Scientist: The target is the N-acetyltransferase domain-containing protein from the Terrabacteria group, possibly just one domain of it.

Target sequence: MSQAPPIRVEVDGSRQHLEDAARIWAEATAVRDRESEIAPLALSREVIRAALDASPRSLLLVALDESECALGFVAAVPRPASGGDAKPVELTHVGVDPAVWGGGVGSTLLRSTADALRAEGFSRAFLEVYEDNERAVGLYERLGWRPTGAVHPHPRSGRALRDFTLEL

Starting minibinder: GGYVIKVPVEKKKLDDFLKRFEESGLDPKVKLEAISPPFFGINSDGNVVEFVNAIFFAKEKEDVEAFVRLFSDLPLKIEVIEDD

Backbone model:
Amino acid sequence: MSQAPPIRVEVDGSRQHLEDAARIWAEATAVRDRESEIAPLALSREVIRAALDASPRSLLLVALDESECALGFVAAVPRPASGGDAKPVELTHVGVDPAVWGGGVGSTLLRSTADALRAEGFSRAFLEVYEDNERAVGLYERLGWRPTGAVHPHPRSGRALRDFTLEL
Amino acid sequence: GGYVIKVPVEKKKLDDFLKRFEESGLDPKVKLEAISPPFFGINSDGNVVEFVNAIFFAKEKEDVEAFVRLFSDLPLKIEVIEDD
């Protein structure tokens, strides 16, 4: 009998999974925000594309099952160098298909992302998460992310966003 | 269906741009959906500065046209969204 198929995380250099990332983002944010409507797929795709296009060094990472189905993604975008951070990077989007929440996909995705970012020479990663998203905050803290102390309002919703960082 | 409007804006001018949009009254017919991470570009003075892309969504063409008229001073791009 075969073992349970492993989750594989890869850098998607061709962006062949961008449409899947857009679907996951639209669905996951609707669940997170308790919204009845899911954003148009093409809008979510263009939002993620615009983030990735901010730098030629941006990375799209995708978690895949054995059937090549996308389960989650990260868009990682370099920040301008500043202060003591020689090569900072931001995770602008982190999404896991709601159908597989609680199954370890988020942990695997984020650990593999950190490994890929280290291999690319980044020195420190950053992300923002809604302060009231306790499950995501708990996940990030368990994986070694530390709050920076900064809290900012989201420009569209006004909800408080907490900054987290990870030494790479 | 609908339209994506992408507007490159100098980062230091972003607050003024967002104020213009708020005062226009186009929301919610034209909605701000995202502001991209900063990237470097060359402004009209020839200086390397940080930009962002402000990304808007509008359902109706006439609302896009109103946005374009109001922000005709900016090099915006429009993409038609087809449902999949």

Where is the site?

Colleague: It centres on a target helix bearing Leu43, Glu46, Val47 and Ala50, which faces the binder's strands and a loop. All structures and outcomes here are predictions from modelled interfaces, not measurements.

Scientist: What comes of the first step, I42T with E50L?

Colleague: The pair is expected to help greatly, and both mutations carry forward. The binder's Glu50, in strand 4, only grazes the target's Pro80, and neither Leu50 nor either residue at position 42, in strand 3, keeps a steady contact. The binder shifts, however: its Lys6 forms a salt bridge with the target's Glu46, while its Glu79 leaves that like charge. Better charge pairing may explain the gain, but neither mutation can be credited alone.

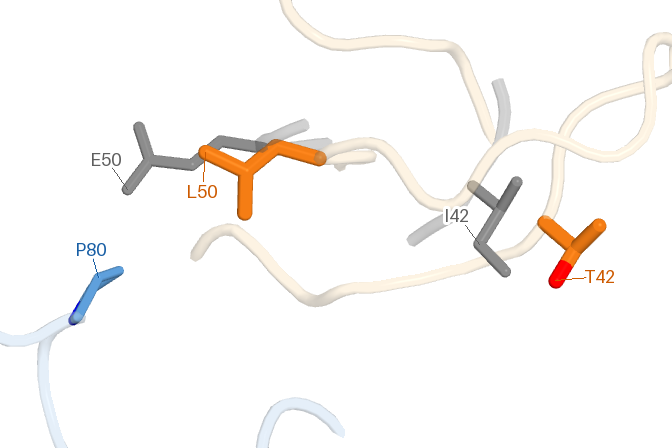
E50L and I42T near the target's Pro80, with old side chains gray, new ones orange and target residues blue. Each close-up shows one of several predicted models, with close polar atoms joined by dashes; a bond that most other predictions lack is treated as absent in the text.

Scientist: What about F39Y, in strand 3?

Colleague: It is computed to be strongly unfavorable against the best design so far. Both rings touch the target's Ala54, but the binder moves. The added hydroxyl may be hard to accommodate there, though the contacts don't settle the cause.

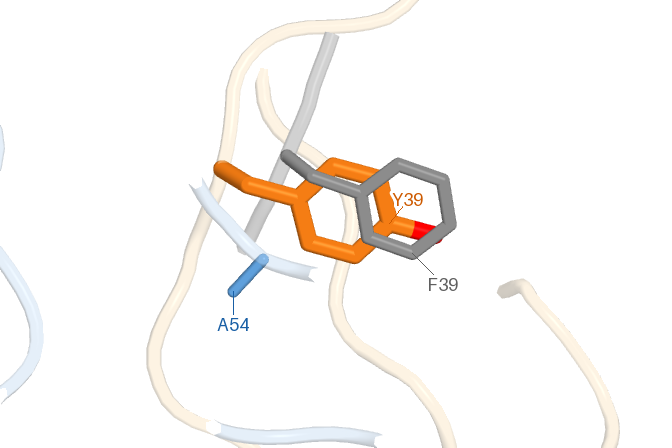
F39Y beside the target's Ala54.

Scientist: And F39I together with E82A?

Colleague: These are expected to hurt badly. No reliable placement emerges for the binder. Branched isoleucine may not reproduce the fit of Phe39 against the target's Ala54, but the binder's Glu82, which brushes the target's Ala42, changes too.

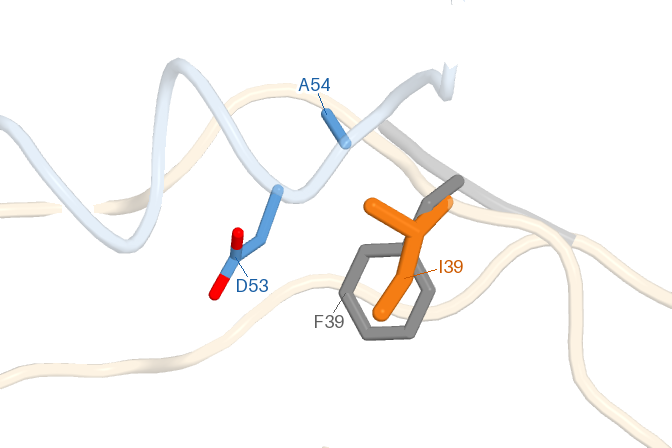
F39I laid onto the earlier design's pose, near the target's Asp53 and Ala54.

Scientist: How does D83N fare, in strand 5?

Colleague: The mutation is computed to be very unfavorable. Asp83 lies against the target's Pro40 and Ala42 and hydrogen-bonds to the Ala42 backbone, whereas with asparagine the binding position becomes uncertain. The two are similar in size, so charge may matter: carboxylates suit the exposed backbone amides near a helix's start.

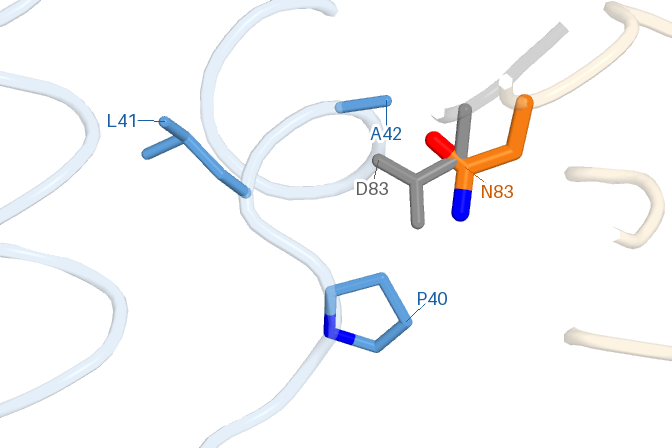
D83N with the target's Pro40, Leu41 and Ala42.

Scientist: Suppose we combine I55N and D83F?

Colleague: That is expected to hurt severely, leaving no dependable model of the complex. Asparagine puts a polar group in strand 4, where Ile55 meets the target's Val47, and phenylalanine cannot make the side-chain hydrogen bond of Asp83. Either could be responsible.

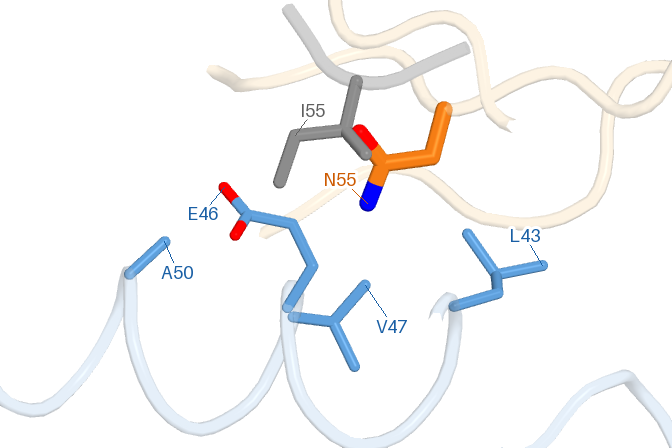
I55N with the target's Leu43, Glu46, Val47 and Ala50.

Scientist: What does N53V do?

Colleague: It is computed to be favorable, and joins I42T and E50L in the best design so far. Asn53, in strand 4, only skims the target's Ala50, and valine has no lasting target contact. Valine suits strands and may steady the binder's sheet, but the contacts don't explain the gain.

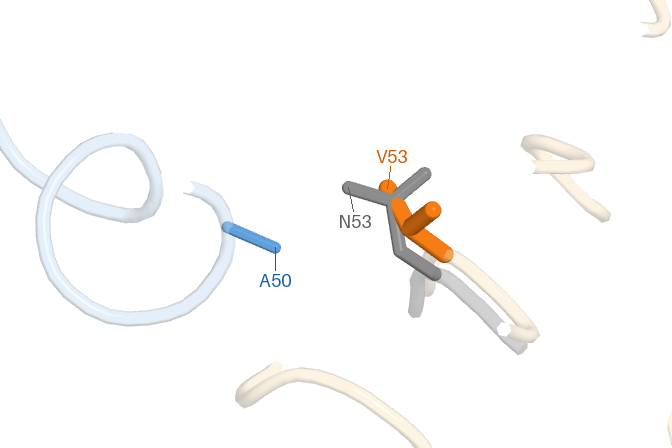
N53V near the target's Ala50.

Scientist: Next, how about E33D with P37V?

Colleague: Together they are expected to hurt a great deal, and the docking becomes unreliable. The binder's Glu33, in strand 2, touches the target's Leu43 and makes a backbone hydrogen bond to Arg156. Its loop residue Pro37 nestles against the target's Ala51, Ala54 and Val77. Valine is also nonpolar but lacks the ring that may shape this loop, though the shorter Asp33 could contribute.

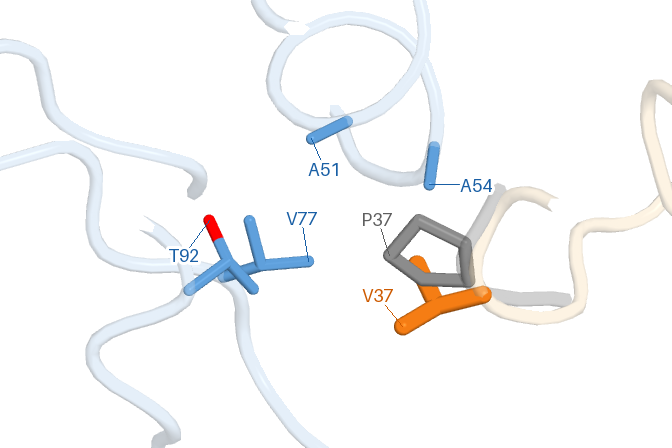
P37V laid onto the earlier design's pose, with the target's Ala51, Ala54, Val77 and Thr92.

Scientist: And K6N, in strand 1?

Colleague: This step is computed to be highly unfavorable. Lys6 lies along the target's Glu46 and forms a salt bridge with it, despite the like charge of Arg49 nearby. Short, neutral asparagine hardly reaches either. The lost bridge apparently outweighs both the relieved repulsion and a new contact between the binder's Pro38 and the target's Pro80.

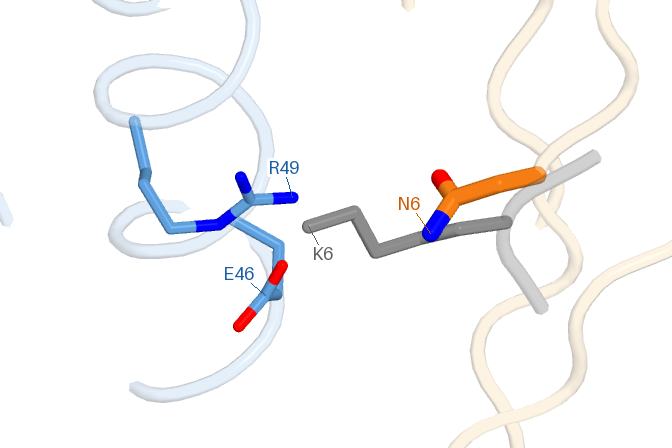
K6N with the target's Glu46 and Arg49.

Scientist: What happens with K6E and P37D?

Colleague: The combination is expected to hurt sharply. With no trustworthy pose, we can only reason from the old contacts. Glutamate would face the target's Glu46 with a like charge, and aspartate would bring charge to the nonpolar patch under Pro37.

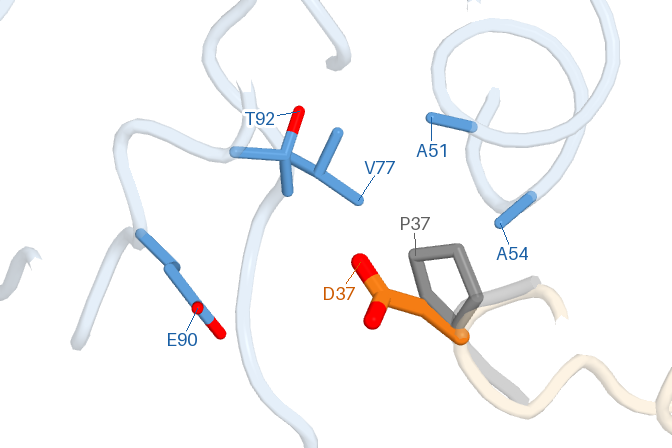
P37D laid onto the earlier design's pose, with the target's Ala51, Ala54, Val77, Glu90 and Thr92.

Scientist: How about S36D, in the same loop?

Colleague: It is computed to be deeply unfavorable, and the binder's placement is left in doubt. Ser36 rests against the target's Ala50. A larger, charged side chain may be hard to fit there without shedding water.

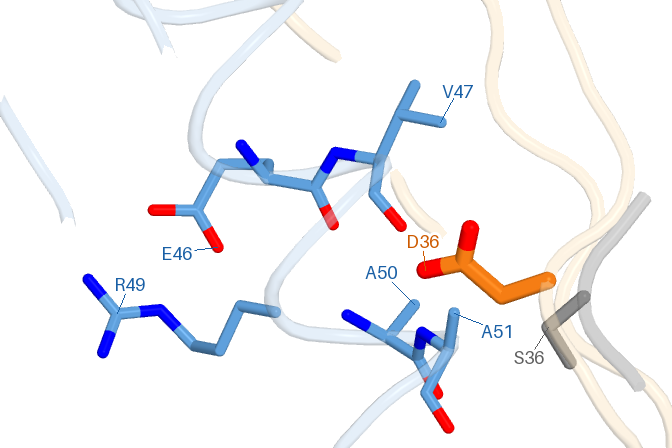
S36D laid onto the earlier design's pose, with the target's Glu46, Val47, Arg49, Ala50 and Ala51.

Scientist: And K6E paired with P37E?

Colleague: That pair is expected to hurt greatly. No clear binding arrangement emerges. Glutamate reaches further than aspartate but still offers charge to the target's Ala51, Ala54 and Val77. Since the Lys6 salt bridge is also given up, the effect of position 37 can't be separated.

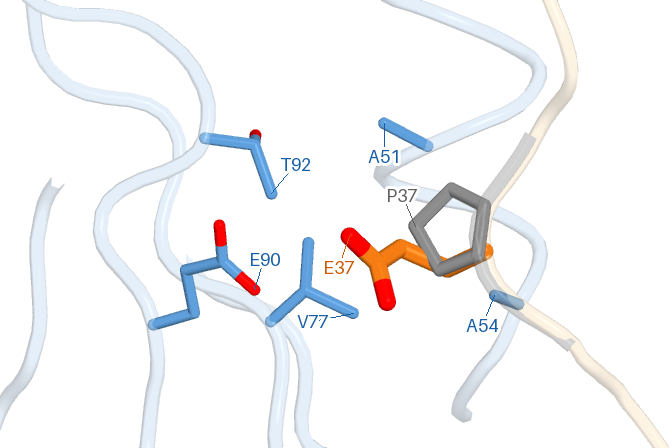
P37E laid onto the earlier design's pose, with the target's Ala51, Ala54, Val77, Glu90 and Thr92.

Scientist: What does E33S give?

Colleague: It is computed to be roughly neutral, so Glu33 stays. Serine keeps both the contact with the target's Leu43 and the backbone hydrogen bond to Arg156, suggesting that the charge is dispensable. The binder's Asp83 loses its hydrogen bond to the target's Ala42, so that bond alone may not explain the value of aspartate.

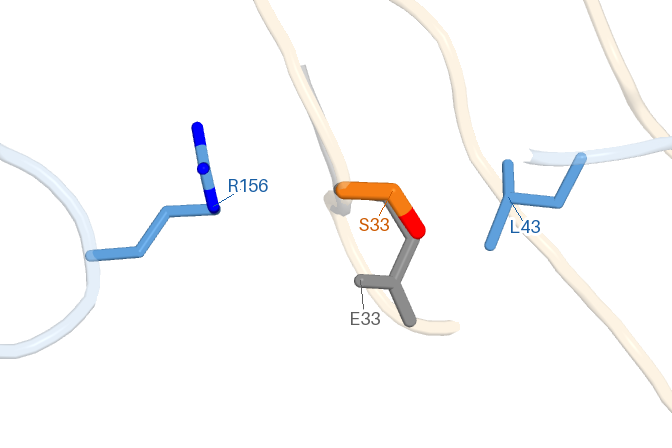
E33S with the target's Leu43 and Arg156.

Scientist: What about V4A with F39Y?

Colleague: They are expected to hurt badly, and the modelled complex becomes uncertain. Val4, in strand 1, sits against the target's Ala42, Leu43 and Glu46, which alanine would cover less well. But F39Y is already strongly unfavorable alone, so this says little about V4A.

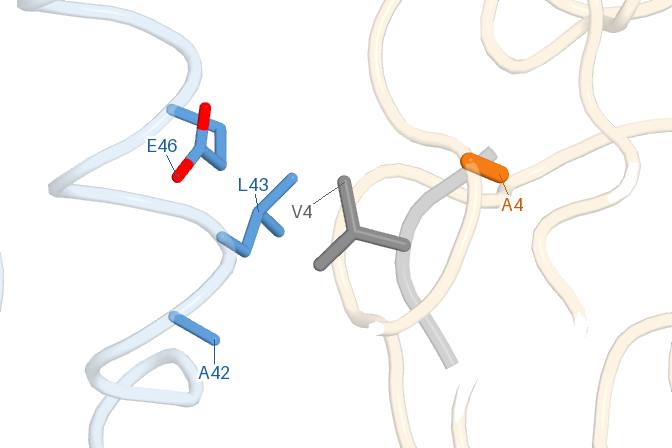
V4A laid onto the earlier design's pose, with the target's Ala42, Leu43 and Glu46.

Scientist: And E82K, in strand 5?

Colleague: It is expected to make little difference and isn't kept. Glu82 scarcely meets the target's Ala42, and lysine makes no stable contact. Tolerance of a charge reversal here hints that F39I was the greater problem when paired with E82A.

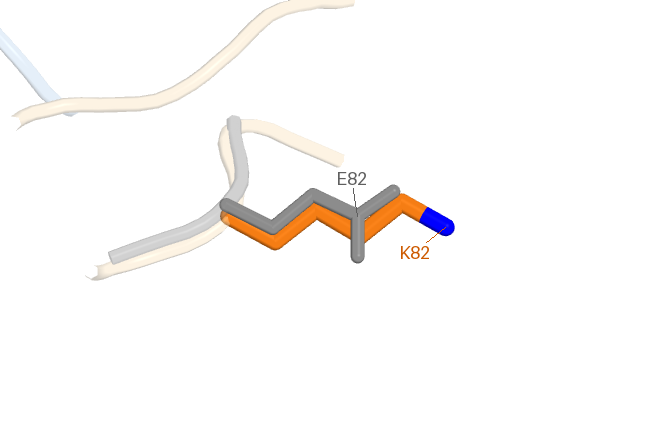
E82K, with no target residue close enough to be drawn.

Scientist: How do E33W and I55D fare?

Colleague: The pair is computed to be very unfavorable, with no convincing fit to the target. Tryptophan adds bulk beside the target's Leu43, while aspartate replaces the nonpolar contact of Ile55 against Val47 with a charge. Crowding and charge burial are both plausible causes.

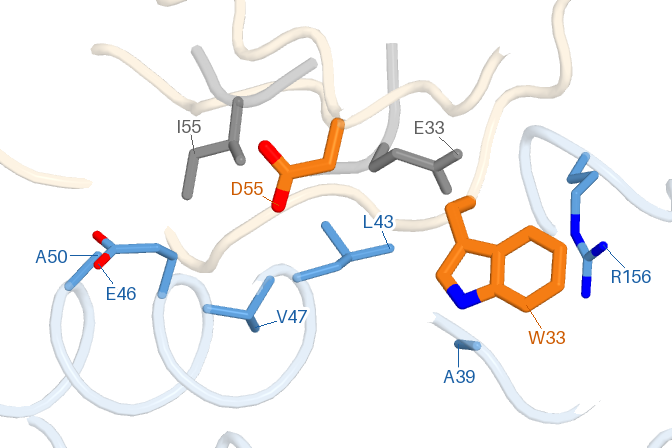
E33W and I55D with the target's Ala39, Leu43, Glu46, Val47, Ala50 and Arg156.

Scientist: What about A34G, in strand 2?

Colleague: This mutation is expected to hurt severely, and the pose can no longer be pinned down. The methyl group of Ala34 touches the target's Val47. Glycine removes it and may also loosen the strand.

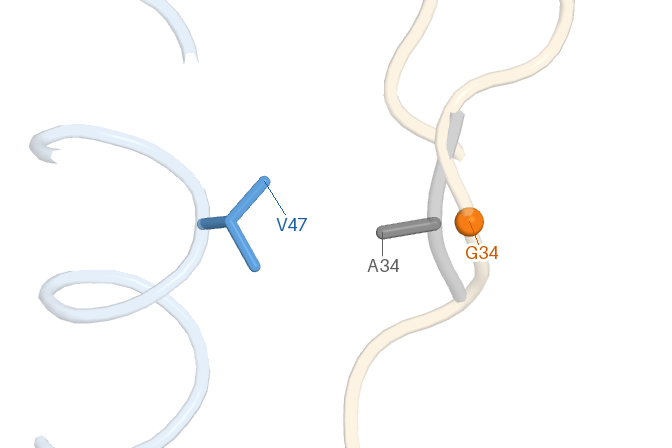
A34G laid onto the earlier design's pose, beside the target's Val47.

Scientist: Which design is best overall?

Colleague: The one carrying I42T, E50L and N53V. It is predicted to bind far better than the start, with a confidently modelled interface, although none of these residues steadily touches the target.

Final sequence: GGYVIKVPVEKKKLDDFLKRFEESGLDPKVKLEAISPPFFGTNSDGNVVLFVVAIFFAKEKEDVEAFVRLFSDLPLKIEVIEDD

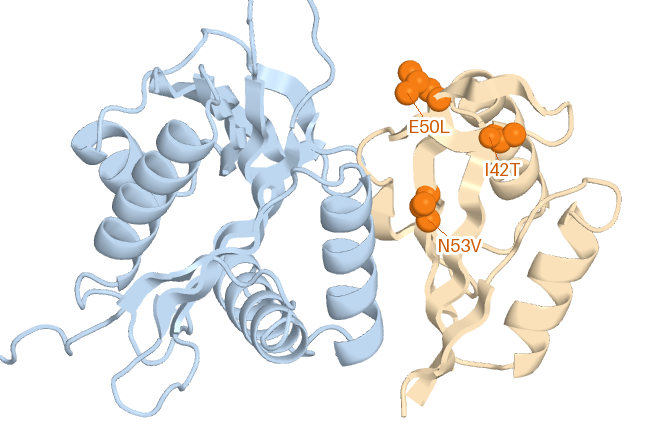
The final complex, with the target pale blue, the binder pale orange and side chains that differ from the start as orange spheres.

Scientist: So what does this target want from a binder?

Colleague: The predictions favor nonpolar cover for its helix, with well-placed charges alongside. Single mutations support a long, positive Lys6 facing the target's Glu46, the Ala34 methyl against Val47, a small, uncharged Ser36 against Ala50, Phe39 against Ala54, and Asp83 near Ala42.

The binder's Val4, Pro37, Ile55 and Phe57 supply further nonpolar contacts, though the first three change only in pairs and Phe57 is untested. Position 33 accepts serine, and position 82 either charge. The predictions argue against neutralizing Lys6 or Asp83, trimming Ala34, adding a hydroxyl to Phe39, or placing acids against the helix's nonpolar face.